A lone tyrosine sits on a beta strand of the GIY-YIG domain-containing protein from Alphaproteobacteria, in a patch that also takes in a second strand, a few helical leucines and a proline-rich loop. That patch was the target for a nanobody, which was edited one candidate at a time, always starting from the best design so far, the baseline. All the structures and binding effects described here came from computation, not measurement.

Target sequence: MADKPTSAGHVSPPRGLKPHHPTPNYVYLIATCDAGQTRSYVGWTTDLEKRLAAHNAGTGAKSTRGRQWRLIHSEVFKTRGEAMAREYALKKDRSARRALMHAAGLDGGSV

Starting nanobody: QVQLVESGGGLVQAGDSLRLSCAASGRTSNLLAAGWFRQALGKEREFVAVIDFIGGRTYYTDSVKGRFTISRDNAKNTVYLQMNSLKPEDTAVYYCARALAISRDGPGEEEFYNYWGQGTQVTVSS

Co-folded model of the target and the binder:
Amino acid sequence: MADKPTSAGHVSPPRGLKPHHPTPNYVYLIATCDAGQTRSYVGWTTDLEKRLAAHNAGTGAKSTRGRQWRLIHSEVFKTRGEAMAREYALKKDRSARRALMHAAGLDGGSV
Amino acid sequence: QVQLVESGGGLVQAGDSLRLSCAASGRTSNLLAAGWFRQALGKEREFVAVIDFIGGRTYYTDSVKGRFTISRDNAKNTVYLQMNSLKPEDTAVYYCARALAISRDGPGEEEFYNYWGQGTQVTVSS
Repeated sequence: MADKPTSAGHVSPPRGLKPHHPTPNYVYLIATCDAGQTRSYVGWTTDLEKRLAAHNAGTGAKSTRGRQWRLIHSEVFKTRGEAMAREYALKKDRSARRALMHAAGLDGGSV
Repeated sequence: QVQLVESGGGLVQAGDSLRLSCAASGRTSNLLAAGWFRQALGKEREFVAVIDFIGGRTYYTDSVKGRFTISRDNAKNTVYLQMNSLKPEDTAVYYCARALAISRDGPGEEEFYNYWGQGTQVTVSS
């Protein structure tokens, strides 16, 4: 039910000065971190931590079932349209995904 | 579940240096960016610096370029802000923040930073 994390001893800075709180739209790239062949997956979501947990629990997408995944790149946008356009572009751009995989320390996996 | 603790603030004279530290604990592996914001008395909080953990790219607000350097130590799960040539205008509470991503519209979008520290006071006397 809580909309943001609260814990004993947590101190958040004041937040009442911003009049607008846009819904985040994340575009992300994940890569396998199990013993099998390196695979990658591009997606978008409004709740990145929940979506990553779903991929690793086998409930995220058909193509991600049965593998363990780690986040290697993410971008955030104010609008769904921007995020969906970026997701599409990233899915189509093998050389961009390869560069992001390399920046994360992965060497040439399946893209 | 993520906690951020700033340290290194204090009272210094104009021209001095300080190094702020932000130690993170908890599940931080998906927090791919870290930044510093500051809030002077009576003013809105403003962006200072951010580092993108993938590739190491850094961004700074114009008023601190060439004077401040953001860096990280992965082994200690700690992000630093080295502040050189301090000016009275740098007086503020400094907050560290961690994010899942940097906004494509710019690093100053506070709403996209997922976790925040409690702040540490920096006071620069003339």

In the starting model, the binder's CDR3 loop made most of the contacts. Its L100 and A101 rested on the tyrosine, target Y26, and the loop ran along the target strand from S74 to F77. Binder N30 and L32, in CDR1, met the same strand around L71.

The first candidate, L100→G/I102→V, was predicted to associate with the target far less readily than the baseline. Binder L100 had rested against target Y26, L48 and E49, while binder I102 only grazed the strand. The variant had no reliable pose. Glycine removes a hydrophobic side chain and loosens the backbone, a plausible cause, though the edits were not tested separately.

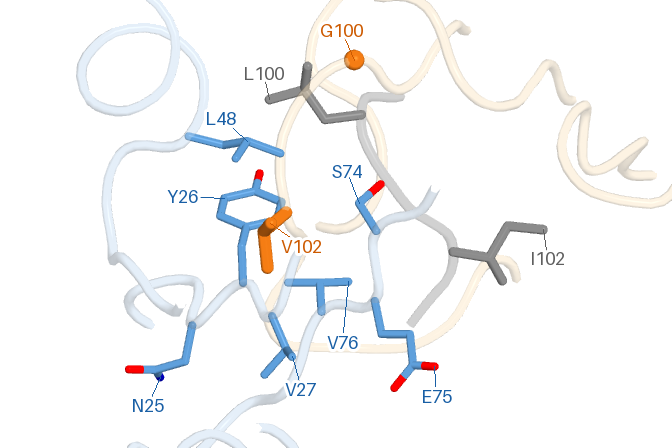
L100→G/I102→V laid onto the earlier pose, with old side chains in gray, new ones in orange, and target residues including Y26, L48 and V76 in blue. In every panel, a dashed line is a polar contact in that particular model; the description keeps to bonds found in a majority of the models.

After S103→D/F112→K, the binder was expected to hold the target far more loosely. Binder F112 had lain among target P22, P24, V76 and K78, whereas binder S103 merely brushed V76. No dependable pose emerged, but a lysine would probably suit neither that largely nonpolar patch nor the positive charge of target K78.

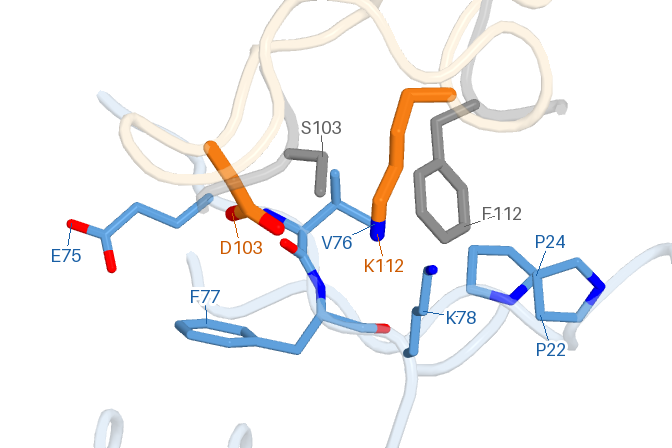
S103→D/F112→K laid onto the earlier pose, beside target P22, P24, V76 and K78.

With S103→A/D105→T, the nanobody was predicted to bind better, and this became the baseline. Both positions stayed peripheral: A103 still brushed target V76, and position 105 traded a light touch on target K78 for one on E82. The pose shifted, however, and binder I102 gained backbone hydrogen bonds to target S74 and V76, the way neighboring strands pair in a sheet. Binder F112 also reached target F77. These gains may have outweighed the packing lost at target Y26, L52 and L71.

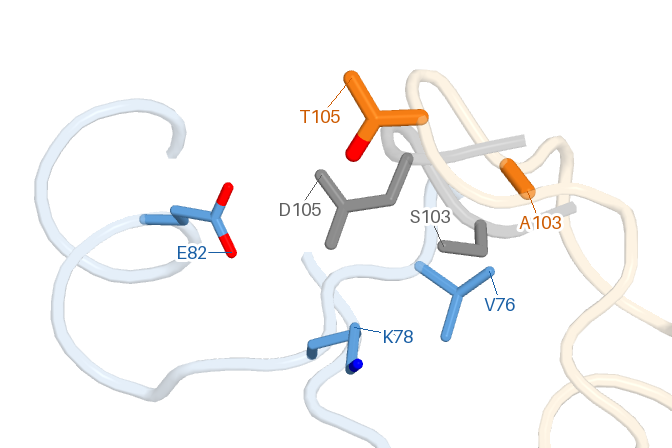
S103→A/D105→T with target V76, K78 and E82.

After L100→A/A103→G, the predicted affinity was far lower. Binder L100 had been leaning on target L48 and E49, and the variant could not be placed with confidence. Alanine may be too short to fill the leucine's space, although extra flexibility from glycine at binder position 103 could also have contributed.

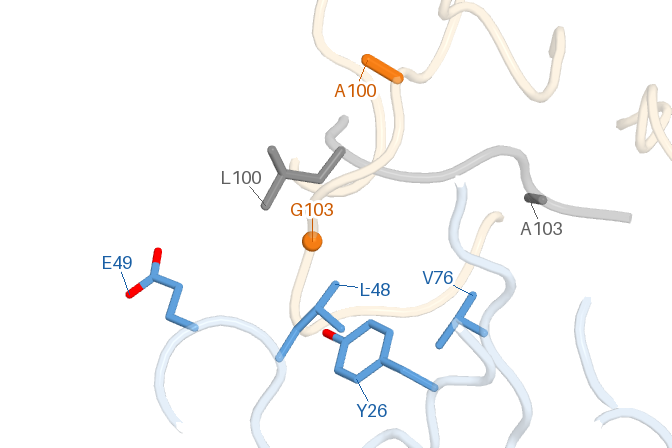
L100→A/A103→G with target Y26, L48, E49 and V76.

For L32→N/N114→V, binding was expected to fall sharply relative to the baseline. Binder position 32 gave up its packing on target H73, and position 114 exchanged a hydrogen bond to target Y26 for contact with H21, all in a different pose. A valine side chain cannot hydrogen-bond as asparagine does, which may explain part of the loss.

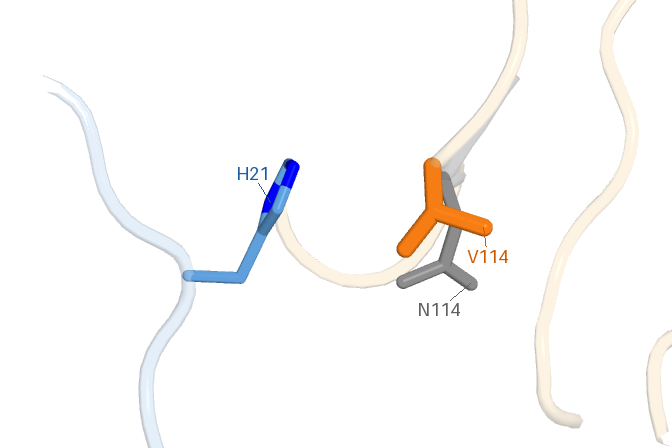
N114→V beside target H21, with the old binder laid onto the new pose.

The I102→V/F112→Y candidate associated far less readily in the prediction. Binder V102 kept the backbone bonds to the target strand. Binder Y112, in a shifted pose, lay against target P24 and V76, losing the phenylalanine's contact with F77 and K78. The added hydroxyl may have displaced the ring, but the valine cannot be ruled out.

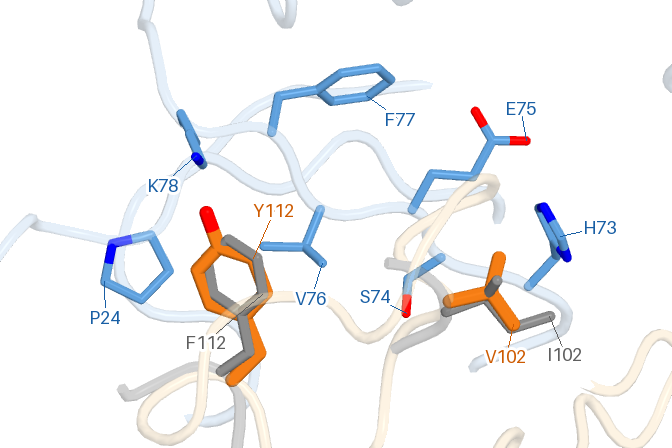
I102→V/F112→Y with target P24 and the stretch from H73 to K78.

After L32→F, the modelled binder held the target more tightly, and the edit was carried forward. The leucine had rested on target H73 alone, while the phenylalanine spread across L71, I72 and H73 as the pose adjusted. A broad, flat ring probably let CDR1 cover more of this end of the strand.

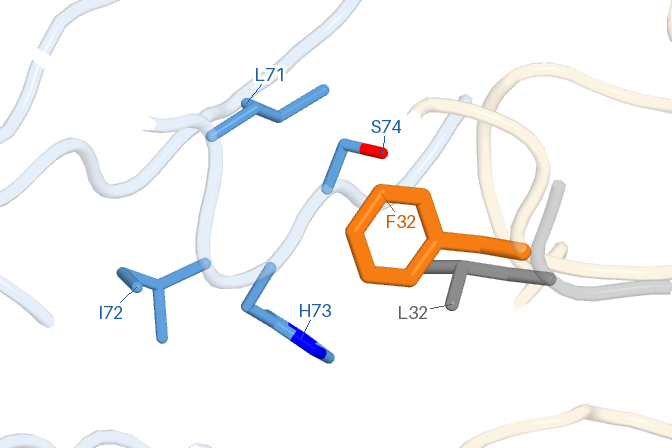
L32→F with target L71, I72, H73 and S74.

Making I102→Y/E111→W gave a nanobody predicted to bind far worse. Binder W111 lay across target H21 to P24 and K78, a surface the glutamate had hardly reached. Binder Y102, however, lost the backbone hydrogen bonds to target S74 and V76. The added packing apparently could not make up for the lost strand pairing.

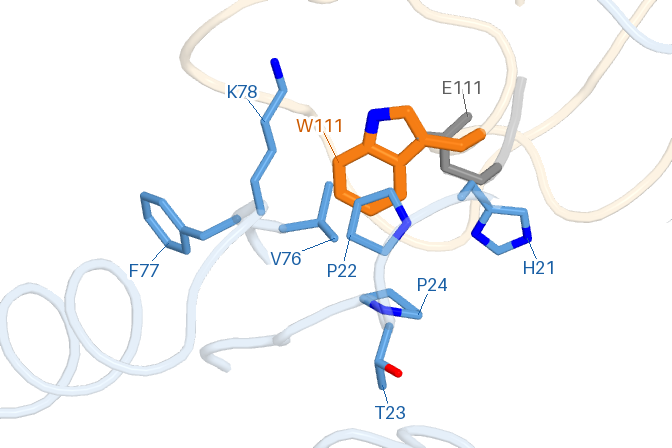
E111→W with target H21, P22, T23, P24 and K78.

After N30→S/F32→Q, the computed affinity was lower. Binder N30 had sat against target L71, and binder F32 against L71 to H73, but their replacements made only glancing contacts. CDR1 seemed to have loosened its hold, though this pair could not show which edit was responsible.

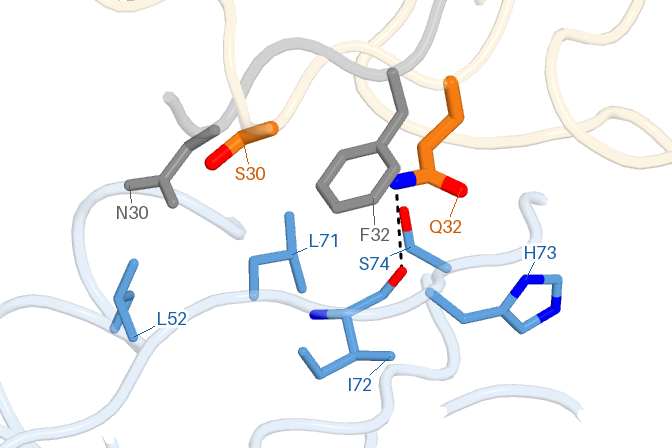
N30→S/F32→Q with target L52 and L71 to S74.

With F32→D alone, binding was expected to drop steeply. The ring that had covered target L71 to H73 was gone, and no trustworthy pose remained. Aspartate is short and costly to pull out of water, so it is probably a poor match for this partly hydrophobic surface.

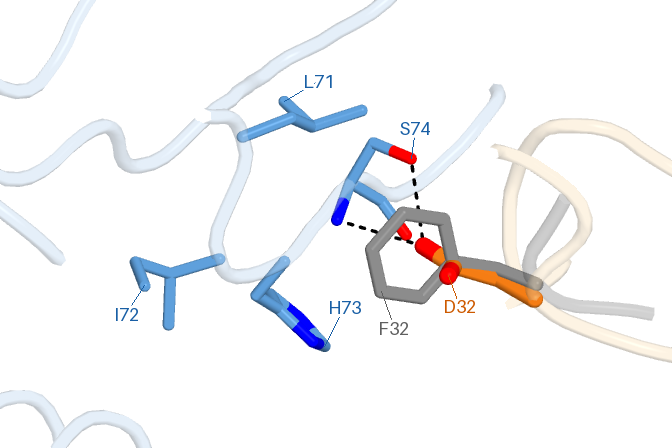
F32→D with target L71, I72, H73 and S74.

The A101→G/T105→V candidate was predicted to associate more readily, and it became the new baseline. Binder A101 had pressed on target Y26 and S74 to V76, which glycine only skimmed, and binder V105 made no lasting contact. Meanwhile binder L100 regained target Y26, and binder F32 extended to target S74. Removing a methyl group may have let these side chains settle in, although the gain belongs to the two edits together.

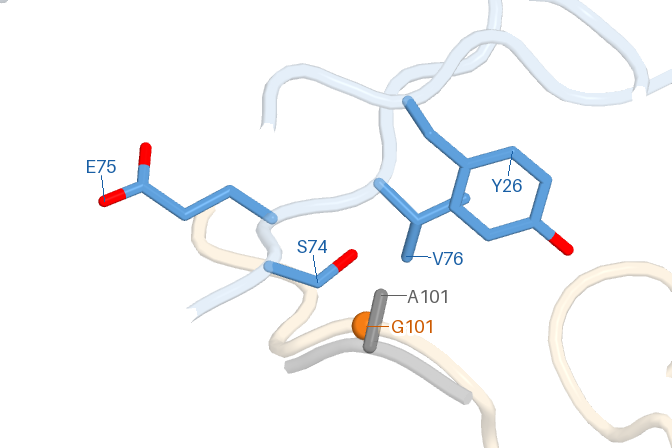
A101→G with target Y26, S74, E75 and V76.

After F32→K/Y115→T, the binder's predicted grip was far looser. In a shifted pose, binder K32 left the strand for target L48 and a salt bridge with E49. Binder Y115 had hydrogen-bonded to that same glutamate, but the shorter threonine made no steady contact. The new salt bridge seemed a poor exchange for what was lost.

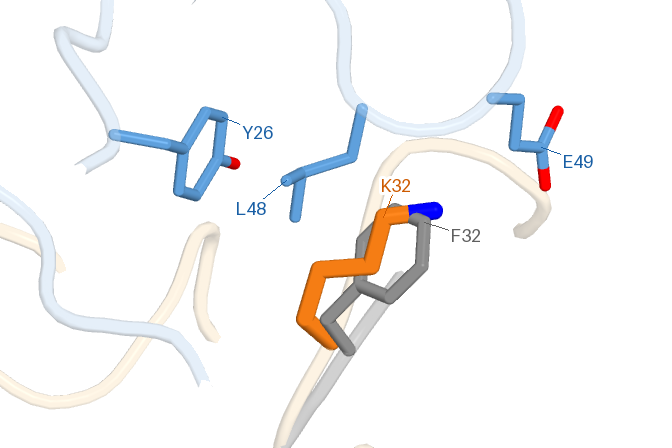
F32→K near target Y26, L48 and E49, with the old binder laid onto the new pose.

With F32→I/A103→Q, the nanobody was expected to bind worse. The pose moved, and binder I32 kept target H73 and S74 but lost L71 and I72. Binder Q103, like the alanine, only brushed target V76. Covering less of the strand with nothing gained in return is a likely cause, though the glutamine may share the blame.

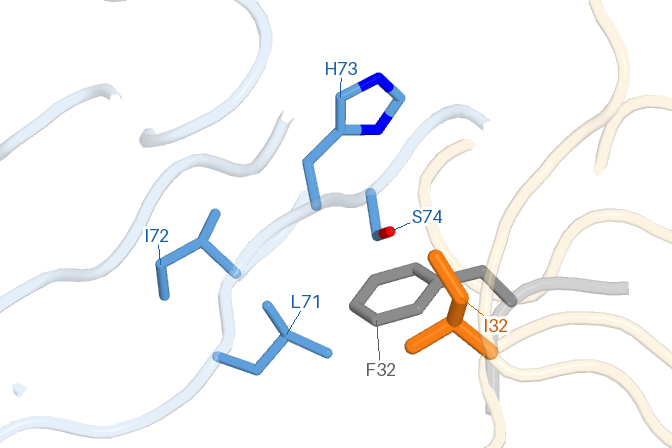
F32→I with target L71, I72, H73 and S74.

After L100→P, the modelled affinity was much lower. Proline still touched target Y26, but the hydrogen bond from the binder's backbone to target S74 disappeared. CDR1 also lost contacts with target L71, H73 and S74 as the pose shifted. Proline has no backbone NH to donate and constrains the chain, so it probably disturbed how the loop met the strand.

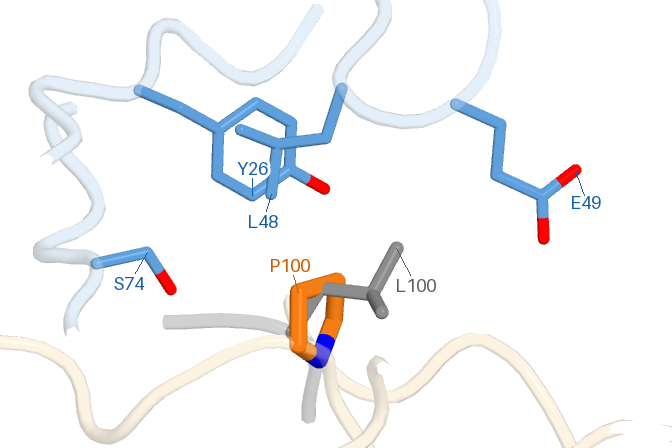
Binder L100→P with target Y26, L48, E49 and S74.

For S29→T/I102→T, binding was predicted to decrease. Binder position 29 had no stable contact before or after, and binder T102 retained the backbone bonds to target S74 and V76. The contacts do not explain this result.

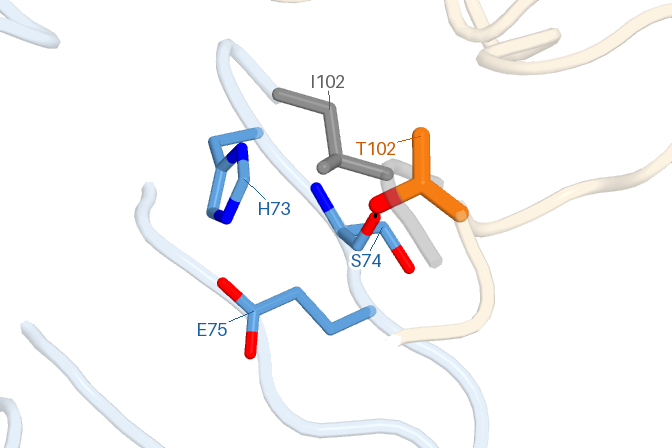
I102→T with target H73, S74 and E75.

The G101→S candidate was expected to associate far less readily than the baseline. Serine pressed on target Y26 and S74 to V76, and even added a hydrogen bond to S74. Yet the pose moved, taking binder L100 off target Y26 and binder F32 off target S74. Those same contacts had been missing just before glycine replaced alanine, suggesting that even a small side chain here can act as a wedge.

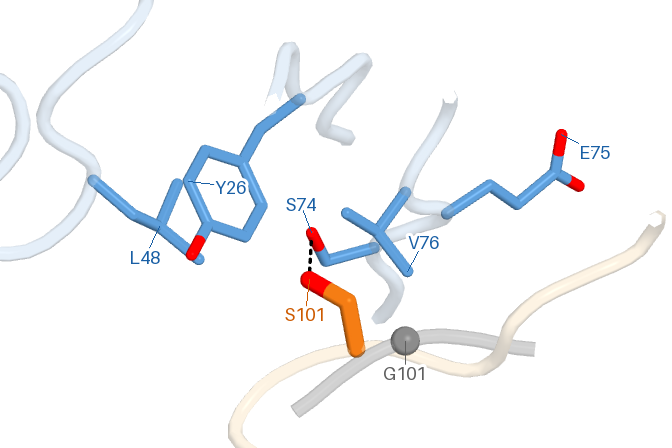
G101→S with target Y26, L48 and S74 to V76.

After E109→Y, the binder held on far more loosely in the model. Binder E109 had formed a salt bridge with target K78. Tyrosine lay against the lysine and hydrogen-bonded to it in a shifted pose, but it carries no charge, which was probably what made glutamate useful here.

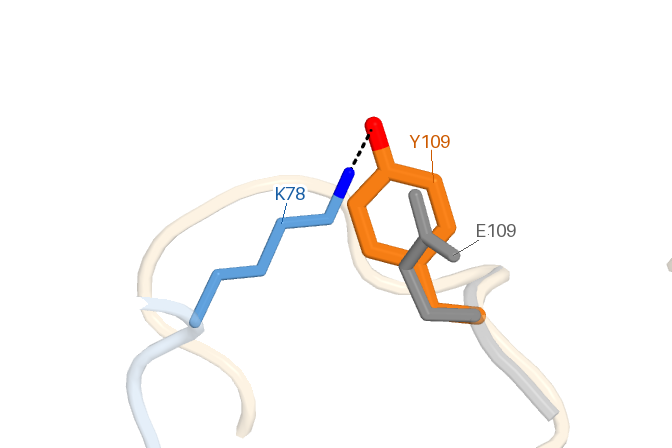
E109→Y beside target K78, with the old binder laid onto the new pose.

Making N30→I/I54→F left the nanobody predicted to bind much worse. In CDR2, binder F54 settled on the target's own L100 and A103, where isoleucine had made only light contacts nearby. Binder I30 kept just a trace of the asparagine's contact with target L71. The larger ring may have pushed the binder into its altered pose, or the loss of N30 may have mattered more.

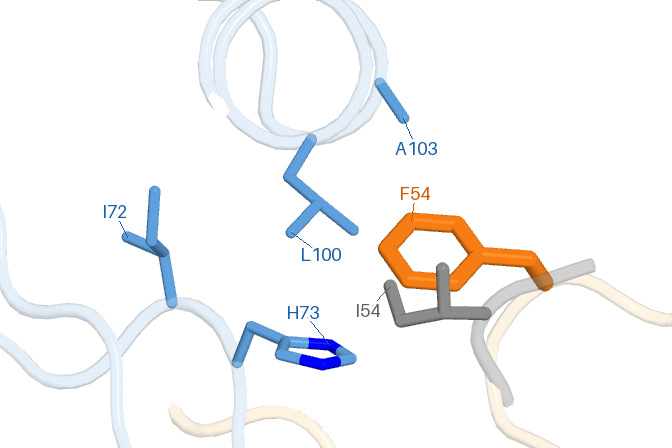
I54→F with target I72, H73, L100 and A103.

After F32→Q alone, the predicted affinity was about the same, and the baseline kept its phenylalanine. As the pose shifted, glutamine lost target L71 and I72 but stayed on H73 and S74 and hydrogen-bonded to the S74 backbone, which may have compensated. This hints that N30→S contributed to the earlier loss with N30→S/F32→Q, although the baseline had changed in between.

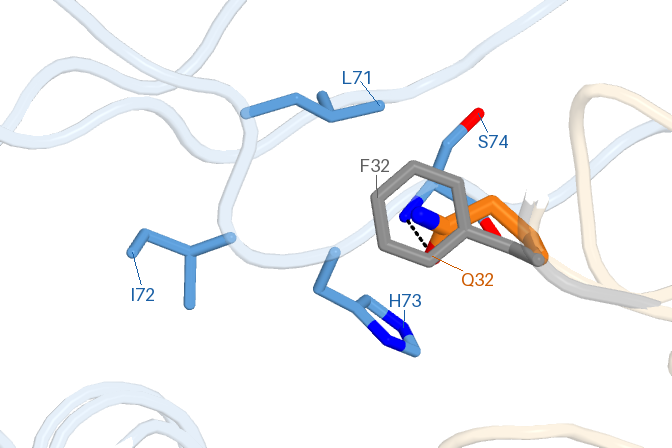
F32→Q beside target L71 to S74, with the old binder laid onto the new pose.

The best design overall carried L32→F/A101→G/S103→A/D105→V. It had a confidently modelled interface and was predicted to bind far better than the starting nanobody.

Final sequence: QVQLVESGGGLVQAGDSLRLSCAASGRTSNLFAAGWFRQALGKEREFVAVIDFIGGRTYYTDSVKGRFTISRDNAKNTVYLQMNSLKPEDTAVYYCARALGIARVGPGEEEFYNYWGQGTQVTVSS

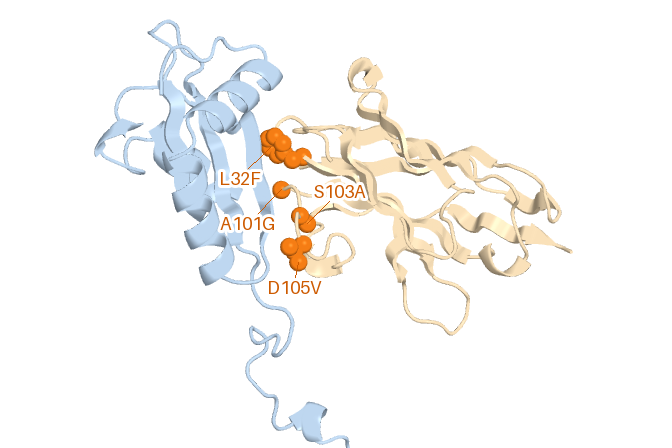
The final complex, with the target in pale blue, the binder in pale orange and the side chains that differ from the start as orange spheres.

Against this target, the predictions favored a CDR3 that pairs with the exposed strand, with the backbone of binder I102 bonded to target S74 and V76. Just before it, they favored binder L100 against target Y26 and a glycine at 101 to leave room. Binder A103 and V105 came with improvements but made little or no contact, and neither was tested alone.

Around that core, the favored binder had phenylalanine at 112 over target V76 to K78, and a negative charge at 109 facing target K78. Binder position 32 did best with a large, uncharged side chain, either phenylalanine to cover the strand or glutamine to hydrogen-bond to it. Binder N30, R104, N114 and Y115 met target L71, E75, Y26 and E49 respectively, though their individual worth was not isolated.

The predictions argued against charge at binder position 32, proline at 100, serine at 101 and giving up the salt bridge at 109. Less directly, paired edits argued against shrinking L100 or replacing I102 or F112. Extra contact was no guarantee of better predicted binding, particularly when it came at the expense of the fit along the strand.